Fitting a nanobody to a charged helical surface of Csd1

The site in question, on the CRISPR-associated protein Csd1 from Eubacterium, is mostly helical and mixes glutamates and basic residues with hydrophobic side chains. A binder must pay for stripping water from those charges while fitting the nonpolar surface beside them. All structures and binding effects described here come from computation, not from experiment.

Target sequence: MGLNQETNNEAYVLGRIFSVIEDIQKTAKPKIVSNIADQCFSTACMKPLSVFPFIINQSSLWMREIGYKKPEKKEIYKEILINLYAKLTGGTELTYPKTLRIEEQGTFQFGYFHQKNEMAQYF

Starting nanobody: QVQLQESGGGLVQAGGSLRLSCAVSGIIVSLISVYWYRQAPGKQRELVAIINREGTIYYADSAKGRFTISRDNTKNTVYLQMDNLKPEDTAVYYCNAFDNNRRYWGQGTQVTVSS

The two are predicted to dock like this:
């Protein structure tokens, strides 16, 4: 099943965001051995509030580094994230569910893998 | 939906100037980032300049000091002013936008700089 760009389903969108931030990390730190997926995918999937504030904050720092070396990639990531954040908030401050139910965790995983498969086509 | 059309290419002598235009339709130009690329025969396509939604500008090293990107929101158009042109600037120049997880390309405009 391919990427669903139109859905505002919170778990799906969070999975997409996680995938984009993982790619941002890889672009900023191409030699990293243990990435955010290795370190916190399961926790992000089960308890988004425990992970997303941190990784979104870290992504800002990585985006600044990418912009210095690869401004083209930075602009693409920025456009994707702006649209994804808008789907979560409807124009207000970002909030995150404390936990996801098991069905929602599956939806998160679909969002993650669908977005991950699509990333190569942007560059 | 989103369409980009380049114009302003041509033949110019070294040291001369050209202004390329990228006319945007289907979206308001200040809501997207617009990229200029160029591709010479047998070479990989390379970034020349970016103007983003906020008006922040980036130049490739080959363009700094000689090229100027700008945006006219009333004409929904992005420009690339190219000064002090050199034979190595000869290429097809493309404008590009990324919107809604898709890239949109113009057809390109040929720039040829003779010595």

Residues are numbered sequentially along each chain, not by an antibody scheme. Swaps are always in the binder, and the starting nanobody is the first lead.

Design 1. Asn52Ala/Tyr58Thr may render the binder less potent than the current lead, according to the prediction. In CDR2, Asn52 hydrogen-bonds to the target's Glu75, whereas alanine only grazes Glu75 and Lys78. Thr58 keeps the tyrosine's contact with target Pro71. Elsewhere, binder Glu54 ends up near the like charge of Glu75, and binder Arg103 loses its salt bridge to target Glu72. Poorer pairing of the acidic groups may explain the decline.

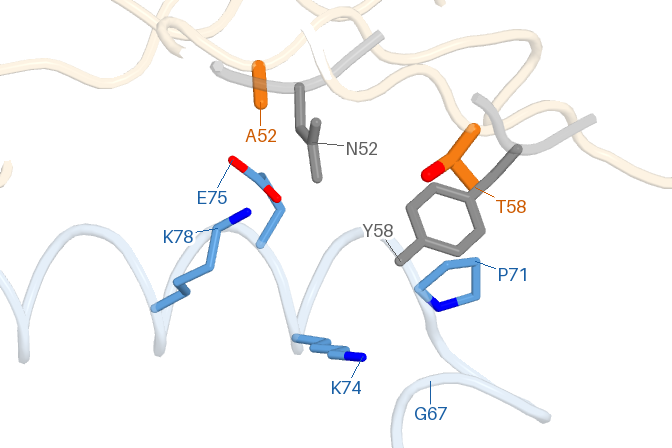
Asn52Ala/Tyr58Thr, with old side chains in gray, new ones in orange and target residues, including Pro71, Glu75 and Lys78, in blue. In every panel, a dashed line is a polar contact in that particular model; only those that persist from model to model count as bonds in the text.

Design 2. Grafting Asn101Phe/Arg103His onto the current lead improves its predicted grip. In CDR3, Asn101 hydrogen-bonds to the target's Gln5 and Tyr122. Phenylalanine gives up those bonds but still touches both residues and also reaches Ile80, Asn83 and Leu84. His103 keeps the arginine's hydrogen bond to the Tyr122 backbone and trades the Glu72 salt bridge for contact with target Ile76. Burying nonpolar surface plausibly outweighs the lost polar bonds, though the credit belongs to the pair. This becomes the lead.

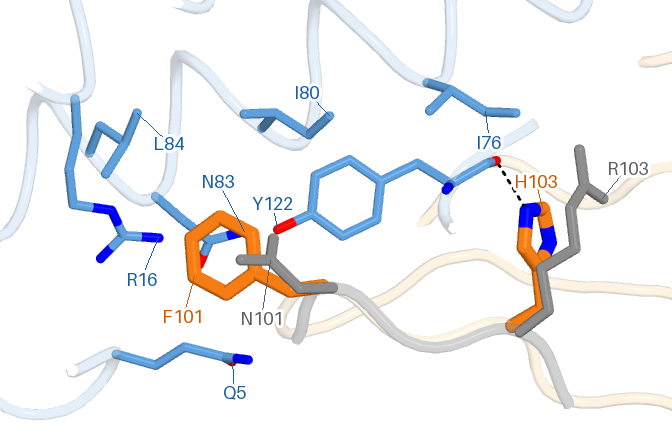
Asn101Phe/Arg103His beside target Gln5, Ile76, Ile80, Asn83, Leu84 and Tyr122.

Design 3. Under Asn52Ser/Phe101Tyr, predicted binding is far worse. No reliable placement of the binder emerges, so the old contacts are the only guide. Serine may be too short to reach target Glu75 as Asn52 does, and tyrosine would bring a hydroxyl toward the hydrophobic patch at target Ile80 and Leu84. Either could be responsible.

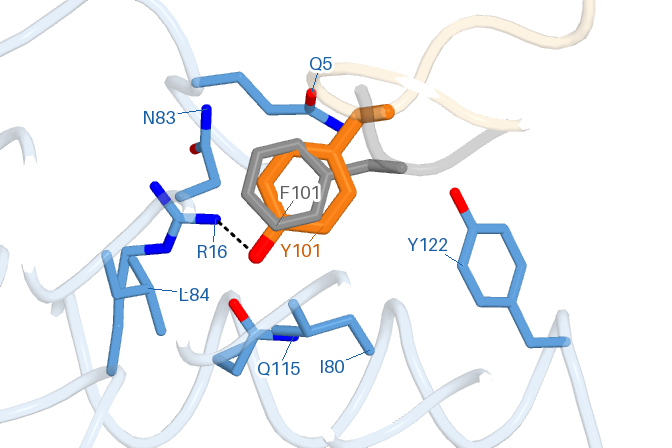
Phe101Tyr with target Gln5, Arg16, Ile80, Leu84 and Tyr122.

Design 4. Here Leu31Ile/Glu54Asp is examined, and predicted binding is greatly diminished. The binder's position becomes uncertain. Leu31, in CDR1, has no consistent target contact, while Glu54, in CDR2, forms a salt bridge with target Lys78. Aspartate keeps the charge but is one methylene shorter, which may strain that pairing. An effect of Ile31 on loop shape is also possible.

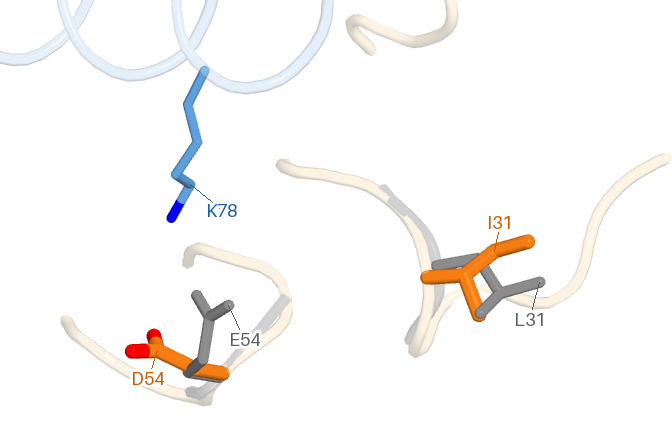
Leu31Ile/Glu54Asp laid onto the earlier design's pose, with target Lys78.

Design 5. There is reason to expect that Leu31Ser/Phe98Asn makes binding much weaker. In the lead, Phe98 of CDR3 lies against the target's Ile76, Glu79, Ile80 and Tyr122. A small polar amide is a poor substitute for a ring on this largely nonpolar surface. With no trustworthy complex, however, its effect cannot be separated from that of Ser31.

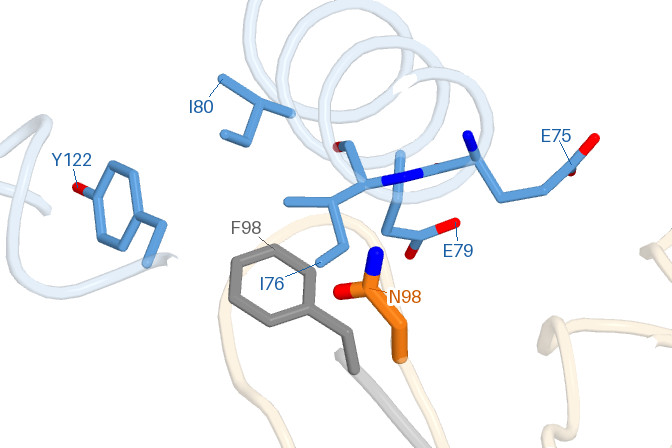
Phe98Asn laid onto the earlier design's pose, near target Ile76, Glu79, Ile80 and Tyr122.

Design 6. Leu31Val/Tyr58Asn may render the binder far less potent, and the modelled complex is again unreliable. The lead's Tyr58 rests on target Pro71 and hydrogen-bonds to Lys74, and asparagine has neither its ring nor its reach. Every design that replaces Leu31 has now fared badly, so that leucine might support CDR1, but each also carries a second swap.

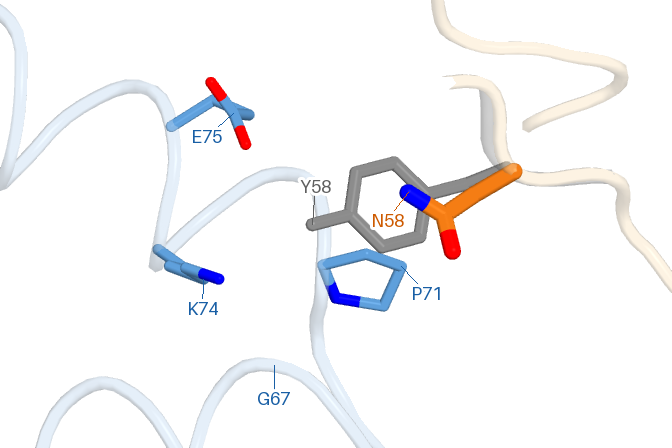
Tyr58Asn laid onto the earlier design's pose, near target Pro71 and Lys74.

Design 7. Grafting Ser33Ala/Phe101Asp onto the current lead greatly loosens its predicted grip. The model settles on no clear binding mode. Alanine lacks the hydroxyl with which Ser33, in CDR1, bonds to target Glu75. Aspartate would put a charge where Phe101 covers target Ile80 and Leu84, and removing water from a carboxylate there is likely to be costly.

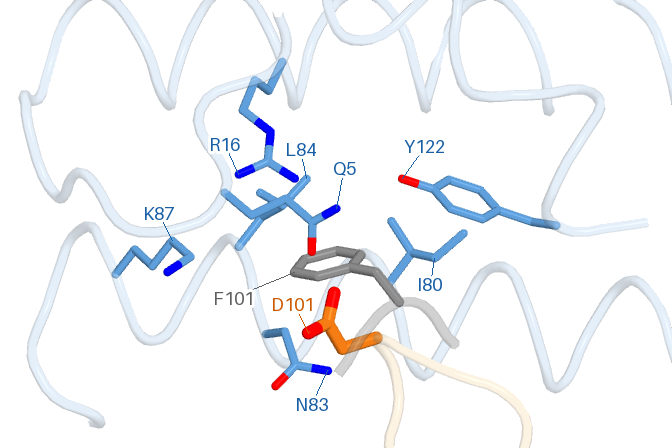
Phe101Asp laid onto the earlier design's pose, near target Ile80, Asn83, Leu84 and Tyr122.

Design 8. Under Val34Ile/Asp99Tyr, predicted binding is better. Asp99, in CDR3, sits close to the target's Glu79, placing negative charges together. Tyrosine is neutral and only brushes Glu79, so relief of repulsion is a likelier explanation than new packing. Position 34 in CDR1 makes no lasting target contact with either side chain, though an indirect contribution cannot be excluded. Binder Tyr58 loses its hydrogen bond to target Lys74, yet the design becomes the lead.

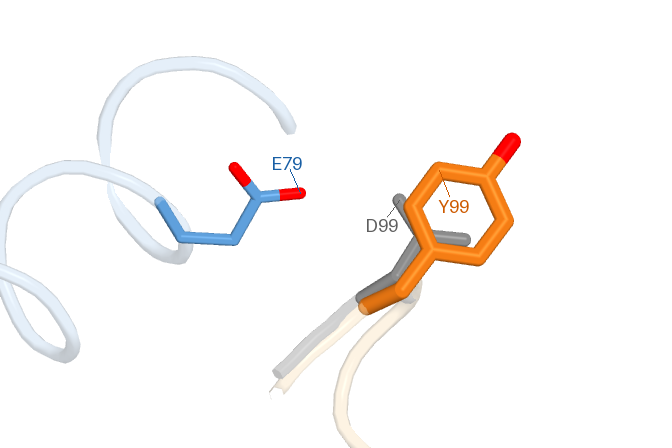
Asp99Tyr next to target Glu79.

Design 9. Here Tyr99Leu/Phe101Asn is examined, and predicted binding is sharply diminished. No dependable complex is found. Restoring the original asparagine removes the ring that covers target Ile80 and Leu84, which plausibly hurts. The starting nanobody does form a defined interface with Asn101, however, so Leu99 or the other changes since then may contribute.

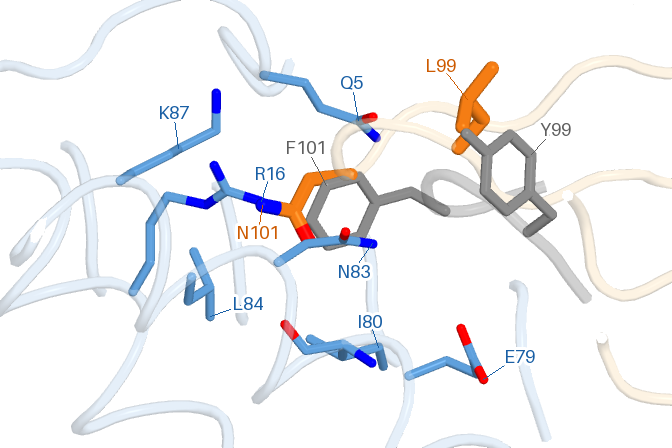
Tyr99Leu/Phe101Asn with target Gln5, Glu79, Ile80, Asn83 and Leu84.

Design 10. There is reason to expect that Arg53Ile/Phe98Leu makes binding much weaker. Isoleucine cannot reproduce the salt bridge from Arg53, in CDR2, to target Glu79. Leucine keeps position 98 hydrophobic but offers less surface to target Ile76, Ile80 and Tyr122. The binder cannot be placed with confidence, so both explanations are tentative.

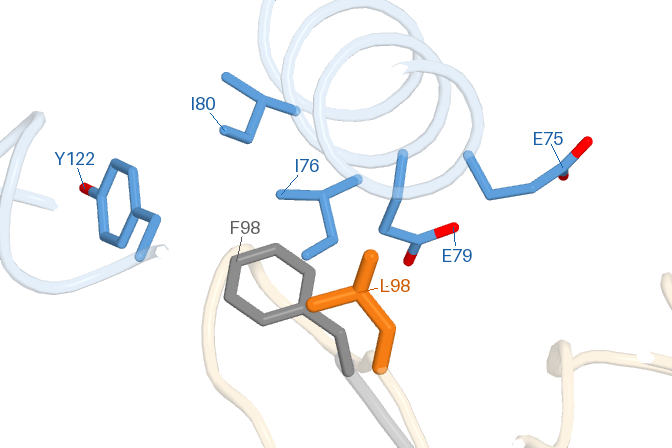
Phe98Leu laid onto the earlier design's pose, near target Ile76, Glu79, Ile80 and Tyr122.

Design 11. Tyr35Asp/Tyr99Leu may render the binder far less potent, and its modelled position is unresolved. Tyr35, in CDR1, lies against the target's Glu72 and Glu75, where an aspartate would probably be repelled. Leu99 is shared with design 9, however, and could contribute to both declines, even though Tyr99 scarcely meets the target.

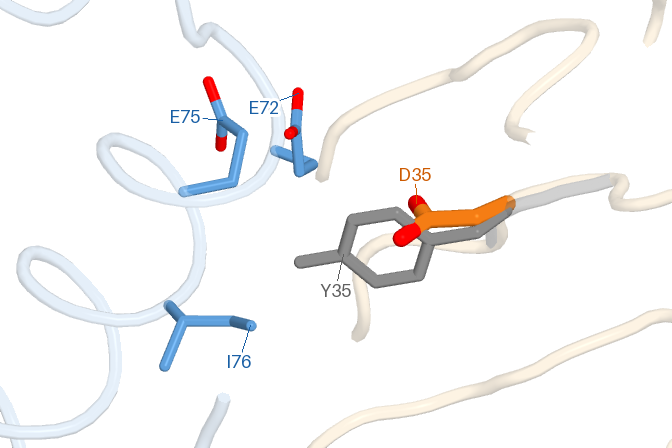
Tyr35Asp laid onto the earlier design's pose, near target Glu72, Glu75 and Ile76.

Design 12. Grafting Ile50Tyr/Arg53His onto the current lead greatly loosens its predicted grip. In CDR2, Tyr50 retains the isoleucine's contacts with target Pro71 and Glu72 and adds Glu75. His53, shorter than arginine and mostly uncharged, loses the salt bridge to target Glu79 and finds no stable replacement. That loss is the most visible cost, although the bulkier Tyr50 may also fit poorly.

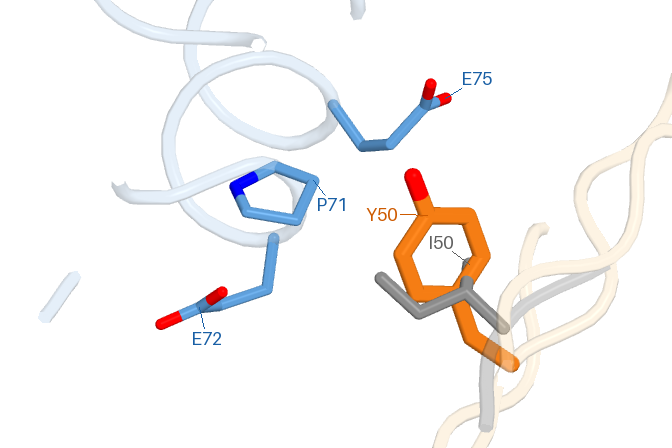
Ile50Tyr against target Pro71, Glu72 and Glu75.

Design 13. Under Phe101Val/His103Met, predicted binding is far worse. Val101 touches the target's Asn83 and Tyr122 and bonds to Tyr122 through its own backbone, but no longer reaches Gln5, Ile80 or Leu84. Met103 stays against Tyr122 without the histidine's hydrogen bond to its backbone. Both new residues are hydrophobic, which suggests that this area also needs reach and a well-placed donor.

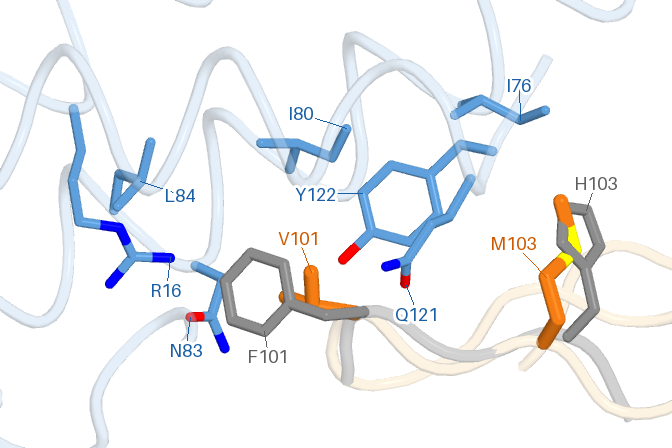
Phe101Val/His103Met with target Ile76, Ile80, Asn83, Leu84 and Tyr122.

Design 14. Here Ile50Pro/Asn100Tyr is examined, and predicted binding is greatly diminished. The model gives no credible arrangement of the chains. Proline could distort the strand from which Ile50 meets target Pro71 and Glu72. Asn100, in CDR3, only skims target Gln5, Glu79 and Asn83, and a large ring there might disturb the loop carrying Phe98 and Phe101.

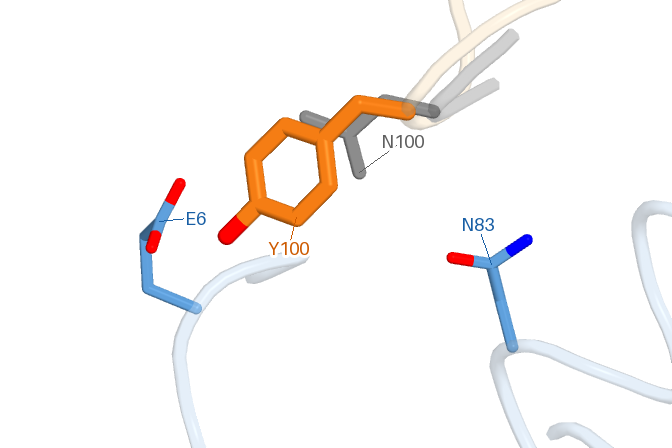
Asn100Tyr laid onto the earlier design's pose, near target Glu6 and Asn83.

Design 15. There is reason to expect that Arg53Thr/Glu54Asp makes binding much weaker. In the lead, these binder neighbors pair with the opposite charges of target Glu79 and Lys78, respectively. Threonine removes one charge and aspartate shortens the reach of the other. The resulting complex is too uncertain to inspect, but the outcome agrees with designs 4, 10 and 12.

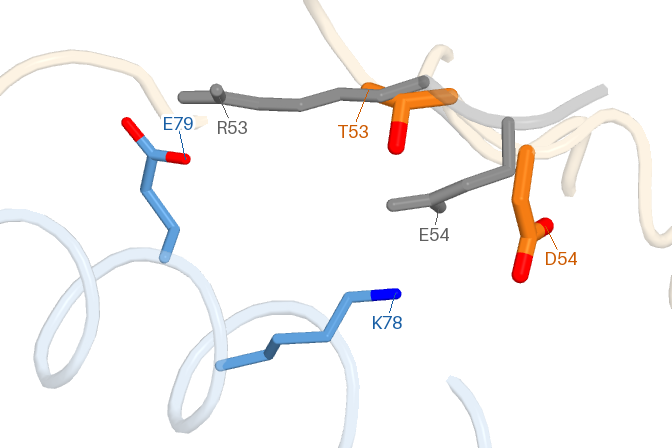
Arg53Thr/Glu54Asp with target Lys78 and Glu79.

Design 16. Ile28Leu/Tyr35Leu may render the binder more potent, as modelled. Leu35 keeps the tyrosine's contact with target Glu72 but lets go of Glu75, against which binder Ser33 now rests. Position 28 in CDR1 has no regular target contact before or after. Binder Asn52 loses its hydrogen bond to Glu75, and His103 no longer lies against target Tyr122. A smaller residue at 35 may ease the fit, but the contacts do not clearly explain the gain. This becomes the lead.

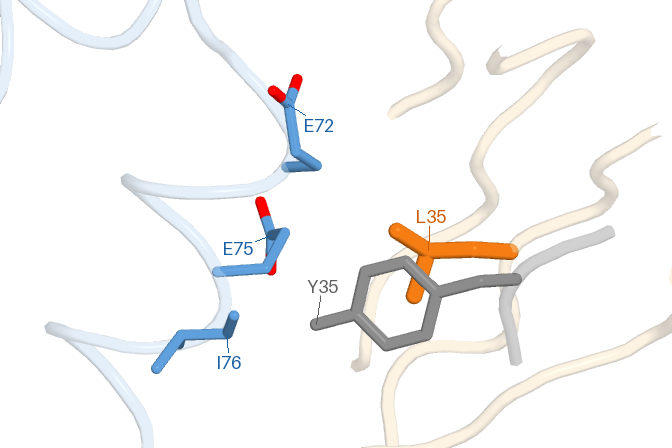
Tyr35Leu near target Glu72, Glu75 and Ile76.

Design 17. Grafting Ser33Phe/Tyr58Trp onto the current lead loosens its predicted grip. Phe33 touches target Glu75 and Ile76 but cannot make the serine's hydrogen bond to Glu75. Trp58 rests on target Pro71, as tyrosine does. Binder Asn52 regains its bond to Glu75 and His103 its contact with target Tyr122, yet these do not compensate. Replacing a hydroxyl with a nonpolar ring beside a carboxylate is a plausible cost.

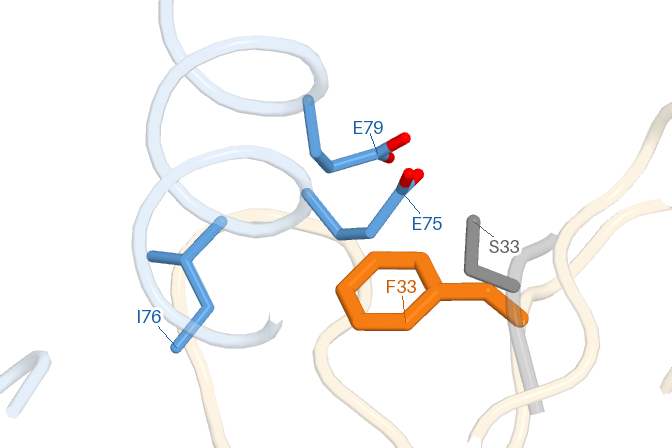
Ser33Phe beside target Glu75, Ile76 and Glu79.

The best overall is design 16, which carries Ile28Leu/Val34Ile/Tyr35Leu/Asp99Tyr/Asn101Phe/His103 in place of the starting residues, the last through Arg103His. It is predicted to bind far better than the starting nanobody, with a confidently modelled interface.

Final nanobody: QVQLQESGGGLVQAGGSLRLSCAVSGILVSLISILWYRQAPGKQRELVAIINREGTIYYADSAKGRFTISRDNTKNTVYLQMDNLKPEDTAVYYCNAFYNFRHYWGQGTQVTVSS

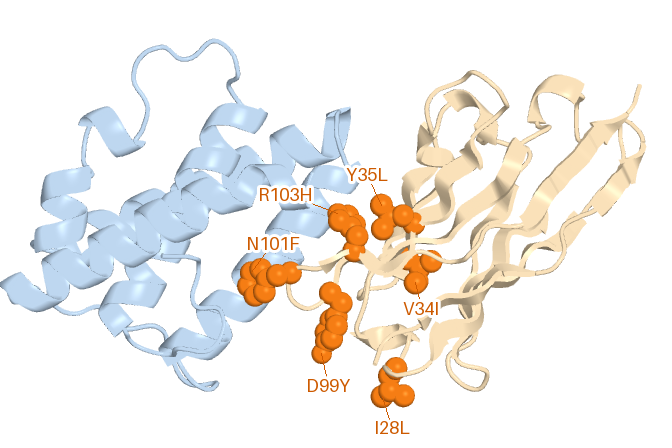
The whole final complex, with the target in pale blue, the binder in pale orange and side chains that differ from the start as orange spheres.

What does this target want from a binder? Since every swap comes paired with another, the preferences at single positions are inferences. In CDR3, the predictions favor phenylalanines at 98 and 101 to cover the target's Ile76, Ile80, Leu84 and Tyr122. Beside them, they favor His103 bonding to the Tyr122 backbone, neutral Tyr99 near target Glu79, and Asn100, whose backbone bonds to Glu79 in the final complex.

On the charged stretch, the predictions favor long, complementary side chains: binder Arg53 for target Glu79 and binder Glu54 for target Lys78. The small hydroxyl of Ser33 suits target Glu75, while binder Leu35, Ile50, Tyr58 and framework Leu47 cover the area around target Pro71 and Glu72.

The predictions argue against acidic residues at binder positions 35 and 99, smaller or more polar replacements for the phenylalanines, shortened or neutralized salt-bridge partners, and loss of the Ser33 hydroxyl. They also counsel caution with Leu31, even though it makes no steady contact with the target.